Designing a nanobody against Toyonsin

The surface this nanobody covers on Toyonsin, a Bacillus protein, is mostly helical, with exposed tryptophans and small hydrophobic side chains bordered by polar and charged ones. All structures and binding outcomes here are computed, and none is measured.

The target sequence is MINTAWKIIKALQKYGTKAYNVIKKGGQAMYDSFMAAKAKGWTHAAWWLVEHGSTLGTFYDLLKAAGLID

The starting nanobody is QVQLQESGGGLVQAGGSLRLSCTASGRTSSILVMGWFRQAPGKEREFVATVLVGDDTADYADSVKGRFTISRDNAKNTVYLQMNSLKPEDTAVYYCAALAAGPNGKAPGKTYWGQGTQVTVSS

Predicted structure:
Amino acid sequence: MINTAWKIIKALQKYGTKAYNVIKKGGQAMYDSFMAAKAKGWTHAAWWLVEHGSTLGTFYDLLKAAGLID
Amino acid sequence: QVQLQESGGGLVQAGGSLRLSCTASGRTSSILVMGWFRQAPGKEREFVATVLVGDDTADYADSVKGRFTISRDNAKNTVYLQMNSLKPEDTAVYYCAALAAGPNGKAPGKTYWGQGTQVTVSS
């Protein structure tokens, strides 16, 4: 089974700014909180996503709708 | 439902080296991050080093950068912490941690902890 958090992280790494702009559409407060964790590194971003399950789903759906996750 | 087993702690002189190991068992296919935290007496548990499973992207606490190296053996579900140039302030219980995604990939995940291994650095 492919991990949803892993897919989000790989899309952000692969598409950079394009992917960040997509997940920002899920809400500024949510985006700012995630980006604070990501600023500490990708393992901290992963930790944040797993602890924030509803946001995990939101980011996944946005990225999939934008064609950045199959 | 992940079990973590640490090893490699002990007593070492300042300037010396130790290598910690942590092996994961159980539902290891859901593990996204593995790493190490430490807790000295009277202090809060602090981040030391973590690595993404799969591509070896690693993050380190500022206090250990350049001295500690985290690595993995994918075939054995094992993470290592190579600790060089050890200082007395590195004395702590070192905990292995594993971050696992929830079932079906959309549920909240969970952090699993080992029981800890004591590292004591004498002057």

Numbering runs sequentially along each chain, not by an antibody scheme. Each trial mutates the reference, meaning the best design so far, which is initially the starting nanobody.

Do Leu32 to Phe in the binder's CDR1 loop and Gly105 to Arg in CDR3 give better affinity than the reference has? No, predicted affinity is about equal, so neither is kept. Leucine rests on the target's Trp6 and Ala46, and phenylalanine also reaches Ile2, Ala5, Ile9 and Val50. Arginine replaces glycine's backbone hydrogen bond to target Thr4 with packing against Thr4 and Tyr60 and a salt bridge to Asp61. More contact need not mean a better design.

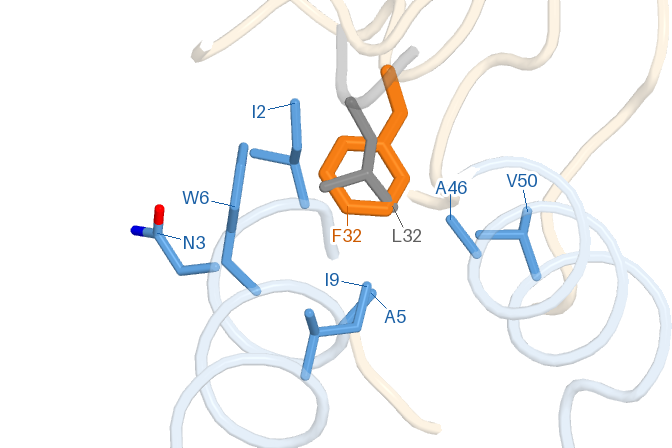
Leu32 to Phe near target Trp6, Ile9 and Ala46, with the old side chain gray, the new one orange and target residues blue. Here and below, any dashes link polar atoms that lie close in one sampled model; only those that persist from model to model count as bonds in the text.

How do Thr57 to Val and Asp59 to Tyr, both in CDR2, change affinity? They probably lower it greatly. Thr57 lies against the target's Trp42, while Asp59 nestles against Gly41, Thr43 and His44, hydrogen bonding to Thr43 and the backbone of Trp42 and Thr43. The variant cannot be placed reliably, but a bulky ring seems a poor substitute for a small carboxylate that accepts backbone hydrogen bonds.

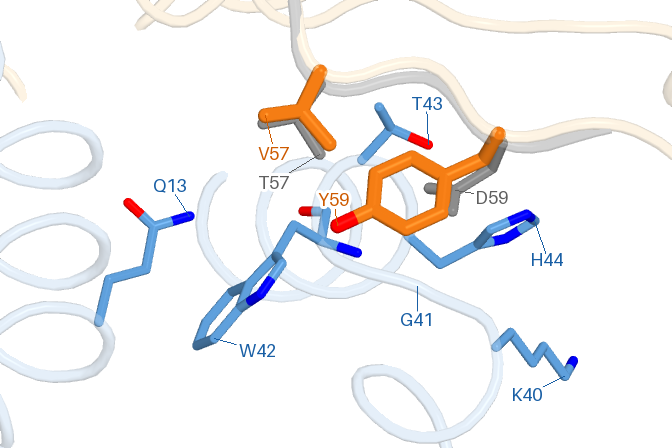
Asp59 to Tyr and Thr57 to Val, overlaid on the earlier pose near target Trp42, Thr43 and His44.

What verdict describes the predicted binding consequence of Asp59 to Thr with Leu99 to Glu in CDR3? Decline, and a large one. No dependable pose emerges. Threonine may fail to reproduce aspartate's hydrogen bonds, and glutamate puts a charge where leucine covers the target's hydrophobic Trp47 and Val50. Either could be responsible.

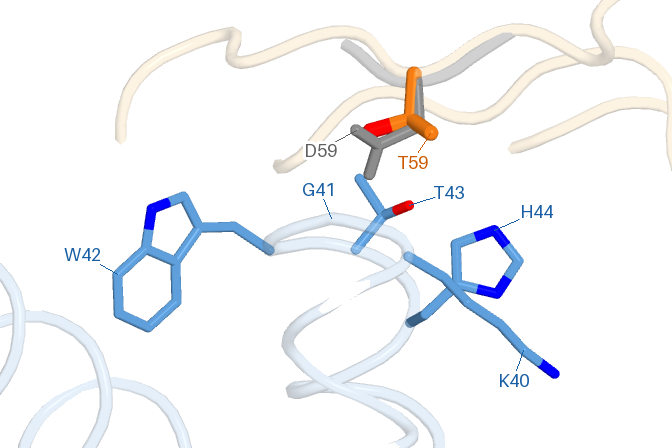
Asp59 to Thr, overlaid on the earlier pose beside target Gly41 through His44.

Does the variant with Leu99 to Arg and Ala100 to Pro in CDR3 bind less well than the reference? Yes, less well in the prediction, and its pose is uncertain. Arginine brings the opposite charge to the same patch of target Trp47 and Val50. Ala100 only grazes Val50, but proline could distort the loop.

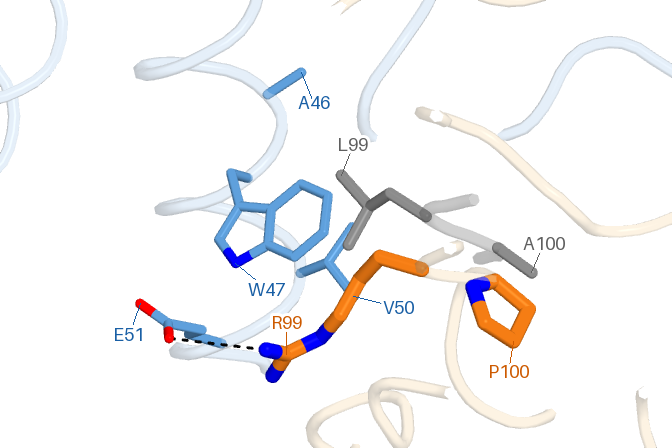
Leu99 to Arg and Ala100 to Pro near target Trp47, Val50 and Glu51.

Where does Thr50 to Phe in CDR2, paired with Gly105 to Ala, land relative to the reference? Below it in predicted binding. Thr50 both touches and hydrogen bonds to the target's Thr43, and phenylalanine has no hydroxyl to offer. Alanine might also disturb the backbone bond to target Thr4, though no trustworthy pose is available to check.

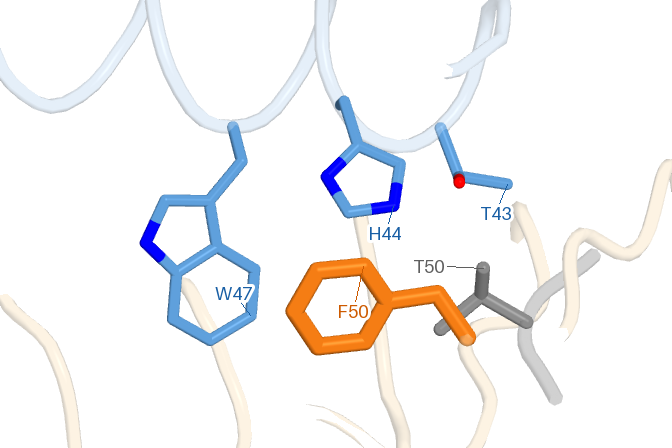
Thr50 to Phe beside target Thr43, His44 and Trp47.

Do Asp55 to Thr and Asp59 to Asn in CDR2 improve affinity? No, predicted affinity is far poorer, with no settled pose. Threonine cannot keep Asp55's salt bridge to the target's Lys10. Asparagine resembles Asp59 in shape but swaps an acceptor oxygen for a donor group, which may suit the facing target backbone badly.

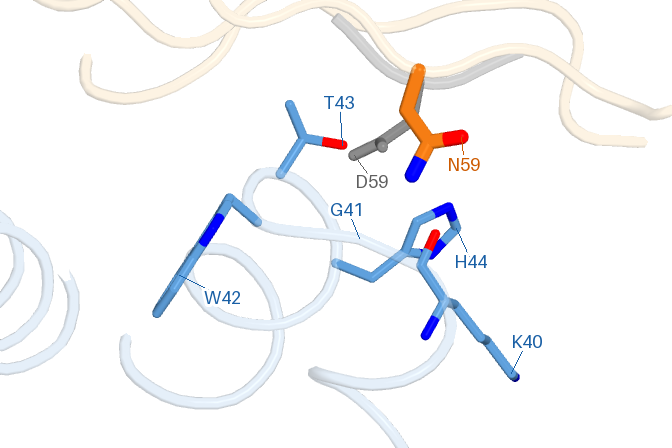
Asp59 to Asn, overlaid on the earlier pose near target Trp42 and Thr43.

How do Gly105 to Lys and Lys106 to Tyr in CDR3 change affinity? They probably raise it, and this variant becomes the reference. Lys105 lies along the target's Thr4 and Tyr60, in place of glycine's backbone bond. Tyr106 trades the old salt bridge with target Asp61 for a hydrogen bond and also covers Gly57. A glycine leaves a helix surface open, which plausibly suits a flat ring.

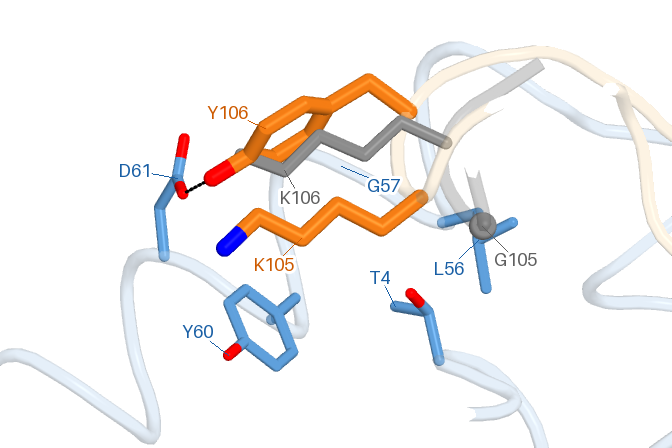
Gly105 to Lys and Lys106 to Tyr near target Thr4, Gly57, Tyr60 and Asp61.

What is the predicted effect on binding of Asp59 to Gln with Lys105 to Val? Decline, by a wide margin. The pose is unresolved. Glutamine is longer than aspartate and uncharged, so it may miss the hydrogen bonds at target Trp42 and Thr43, while valine lacks lysine's reach toward Thr4 and Tyr60.

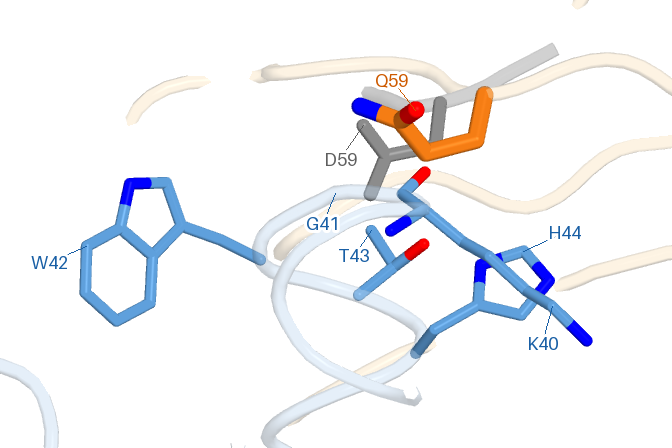
Asp59 to Gln beside target Gly41 through His44.

Does the variant with Leu99 to Val and Pro108 to Asn in CDR3 bind less well? No, it is predicted to bind far better and becomes the reference. Valine keeps leucine's contacts with target Trp47 and Val50. Where proline only brushes the target, asparagine meets Glu51 and hydrogen bonds to the Gly53 backbone. Binder Leu32 gains target Ile2 and Val50, and binder Thr111 bonds to Glu51, although binder Leu52 leaves Thr43. The loop may seat better, but neither mutation can take sole credit.

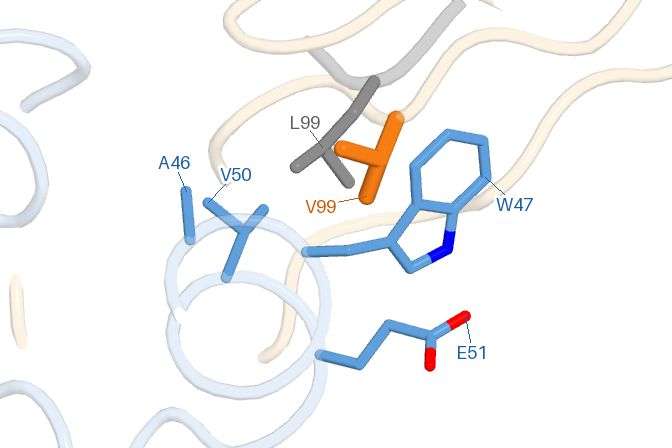
Leu99 to Val near target Ala46, Trp47, Val50 and Glu51.

Where does Val51 to Arg in CDR2, with Ala97 to Trp in CDR3, land? Far below the reference in predicted binding, without a credible pose. Val51 has little contact with target Thr43, whereas Ala97 sits against Trp47. Tryptophan may crowd that ring, and arginine may upset the nanobody's own packing.

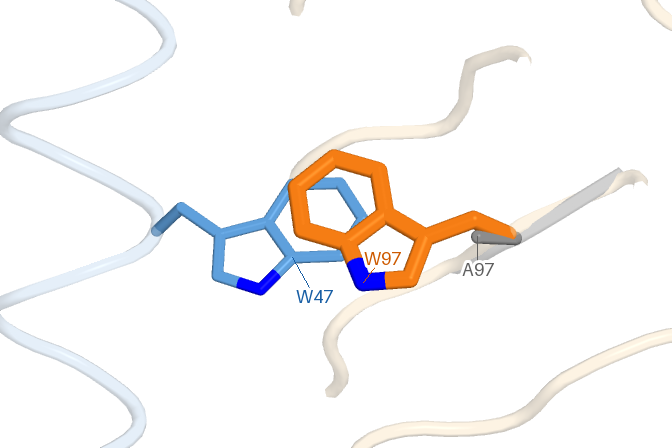
Ala97 to Trp, overlaid on the earlier pose beside target Trp47.

Do Leu32 to Tyr in CDR1 and Gly54 to Ile in CDR2 give better affinity? No, about equal affinity is predicted, and the reference stands. Tyrosine exchanges leucine's contact with target Ala46 for Ala5 and hydrogen bonds to the backbone from Ile2 to Thr4. Isoleucine leans on target Trp6, which glycine hardly reaches. The contacts do not explain why these additions bring no gain.

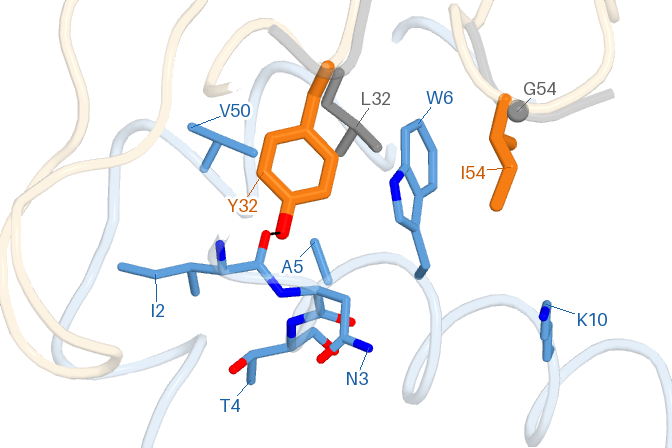
Leu32 to Tyr and Gly54 to Ile near target Ile2 through Trp6.

How do Ala100 to Pro and Gly109 to Tyr in CDR3 change affinity? They probably lower it sharply. Proline, like alanine, only skims target Val50. Tyrosine keeps glycine's backbone hydrogen bond to Val50 and adds side-chain contact. However, the contacts that binder Leu32 and Thr111 gained earlier disappear, suggesting a less favorable seating.

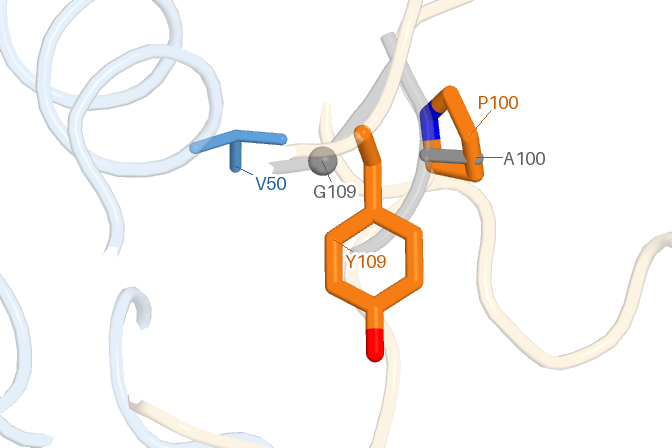
Gly109 to Tyr and Ala100 to Pro beside target Val50.

What word sums up the predicted binding effect of Ala101 to Pro and Gly102 to Ser in CDR3? Improvement, so both enter the reference. Position 101 moves from target Ile2 to Val50, while serine makes no lasting contact where glycine grazed Met1. Binder Tyr106 and Asn108 gain hydrogen bonds to the backbone of target Ser54 and Glu51, and framework Phe37 meets Trp47. Binder Leu32 loses Ile2 and Val50, and Thr111 loses its bond to Trp47. A stiffer loop may be what tips the balance.

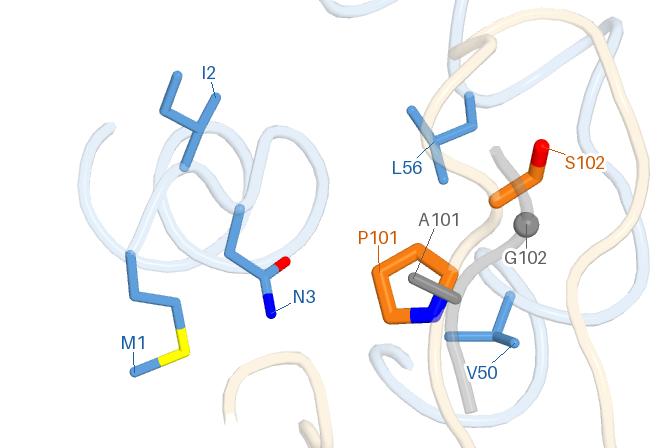
Ala101 to Pro and Gly102 to Ser near target Met1, Ile2 and Val50.

Does the variant with Val33 to Ile in CDR1 and Thr50 to Asp bind less well? Yes, much less well by prediction, and its placement is unclear. Val33 fits against target Ala46 and Trp47, perhaps with no room to grow. Thr50 bonds to target Thr43 and touches Trp47, where a buried charge could be costly.

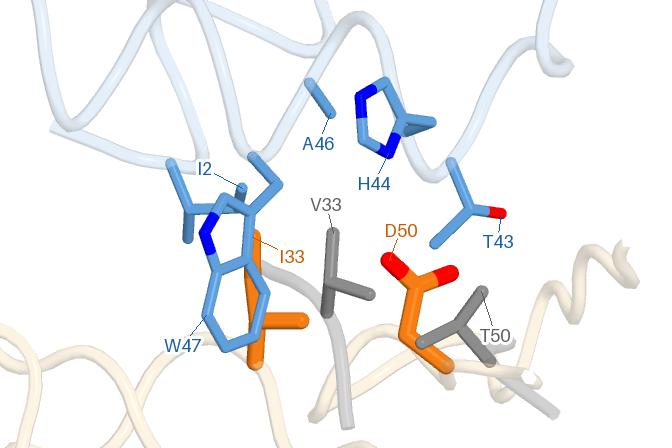
Thr50 to Asp and Val33 to Ile near target Thr43, Ala46 and Trp47.

Where does Tyr106 to Phe with Asn108 to Gly land? Far below the reference in predicted binding. Phenylalanine still covers target Gly57 but loses the hydrogen bonds to Asp61 and Ser54. Glycine gives up asparagine's bonds to the backbone of target Glu51 and Gly53, and binder Lys105 leaves Gly57. Together, these polar links appear to secure CDR3.

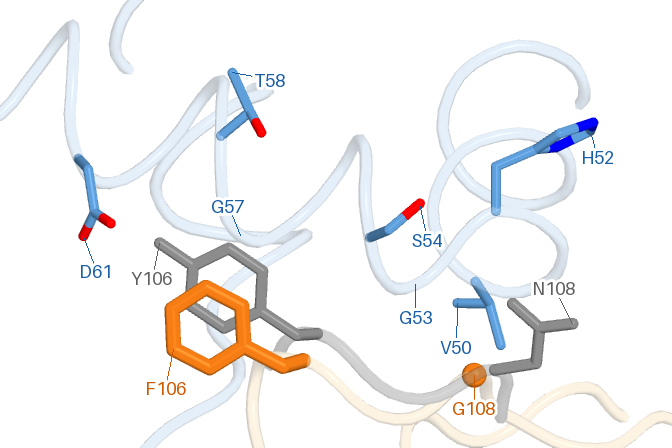
Tyr106 to Phe and Asn108 to Gly near target Gly53, Ser54, Gly57 and Asp61.

Do Ser30 to Gly in CDR1 and Asp59 to His give better affinity? No, predicted affinity is far poorer, with no reliable pose. Ser30 has only marginal contact with target Met1 and Asn3, so suspicion falls on losing aspartate's hydrogen bonds at Trp42 and Thr43.

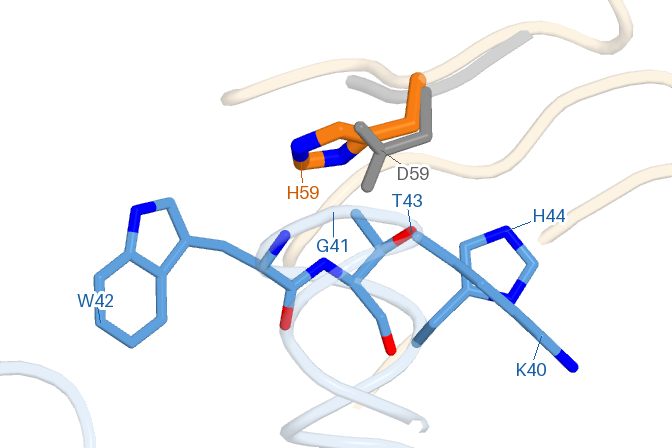
Asp59 to His, overlaid on the earlier pose near target Gly41 through His44.

How do Asp55 to Ser and Lys105 to His change affinity? They probably lower it. Serine loses the salt bridge to target Lys10 and most contact with Trp6. Histidine stays against target Thr4 and Tyr60 and keeps a backbone bond to Gly57, but lacks the salt bridge that Lys105 by now makes with Asp61. The lost charge pairs are the likely cost.

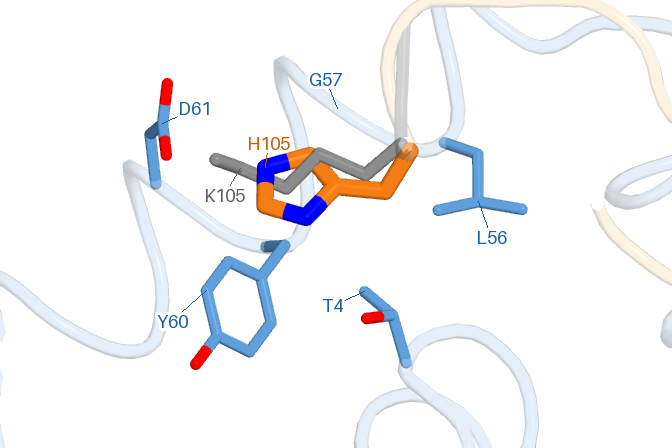
Lys105 to His near target Thr4, Leu56, Tyr60 and Asp61.

What binding change is predicted for Ser29 to Asn in CDR1 with Val51 to Leu? None, or nearly so, and the reference stays. Position 29 shifts from brushing target Met1 to brushing Ile2, and position 51 remains at the fringe of Thr43. Neither contributes much contact.

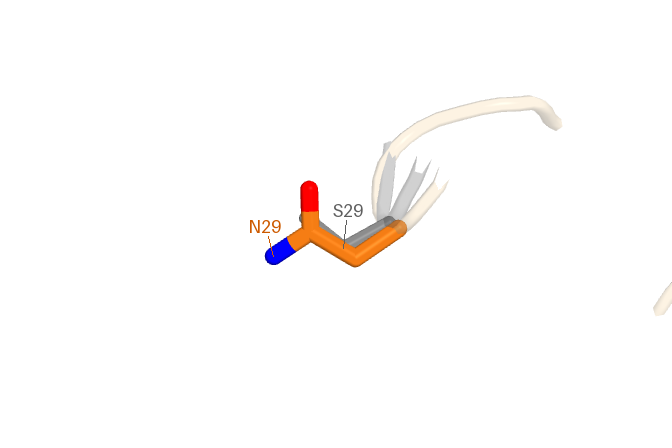
Ser29 to Asn, with no target residue close enough to draw.

Does the variant with Thr57 to Ile and Gly109 to Trp bind less well? Yes, far less well in the model. Isoleucine makes firmer contact with target Trp42, and tryptophan reaches Asn3 and Val50, but glycine's backbone bond to Val50 is gone. Binder Pro101 also loses Val50, and Lys105 loses Thr4 and its bond to Gly57. As with tyrosine here, bulk may unsettle the fit.

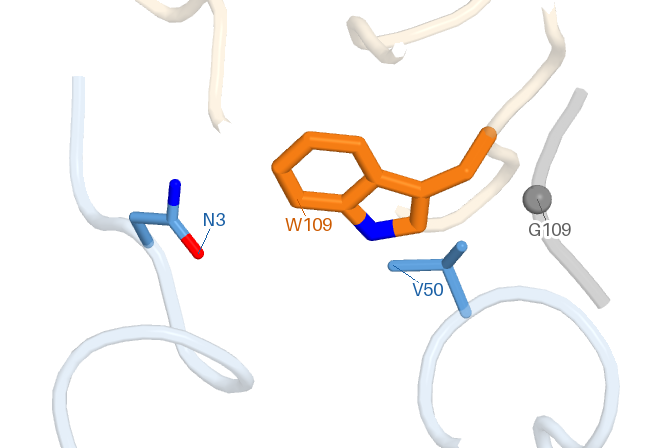
Gly109 to Trp beside target Asn3 and Val50.

The best design overall carries Leu99 to Val, Ala101 to Pro, Gly102 to Ser, Gly105 to Lys, Lys106 to Tyr and Pro108 to Asn, all in CDR3. It is predicted to bind far better than the start, with a confidently modelled interface.

Its sequence is QVQLQESGGGLVQAGGSLRLSCTASGRTSSILVMGWFRQAPGKEREFVATVLVGDDTADYADSVKGRFTISRDNAKNTVYLQMNSLKPEDTAVYYCAAVAPSPNKYANGKTYWGQGTQVTVSS

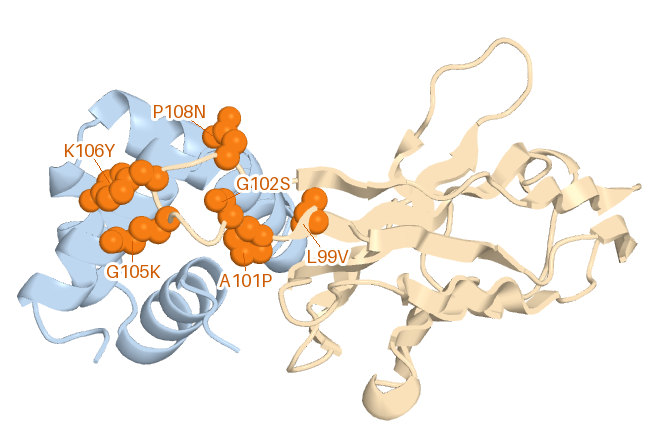
The final complex, with the target pale blue, the binder pale orange and side chains that differ from the start as orange spheres.

What does this target want from a binder? Since mutations come in pairs, each preference is an inference. The predictions favor compact, uncharged side chains around target Trp47 and Val50, supplied by binder Val33, Ala97, Val99 and Pro101, with framework Phe37 alongside. Target Trp6 takes hydrophobic cover from binder Leu32 and Leu52, and aromatic rings at position 32 show no net benefit.

They also favor well-placed polar partners. Binder Asp59, whose every replacement accompanies a large predicted loss, bonds to target Trp42 and Thr43, with binder Thr50 adding a hydroxyl. Binder Asp55 pairs with target Lys10, binder Lys105 and Tyr106 engage Asp61, and binder Asn108 and Gly109 hold the target backbone from Val50 to Gly53. The predictions argue against removing these polar groups, placing charge at binder positions 50 or 99, adding bulk at 50, 97 or 109, and putting proline at 100.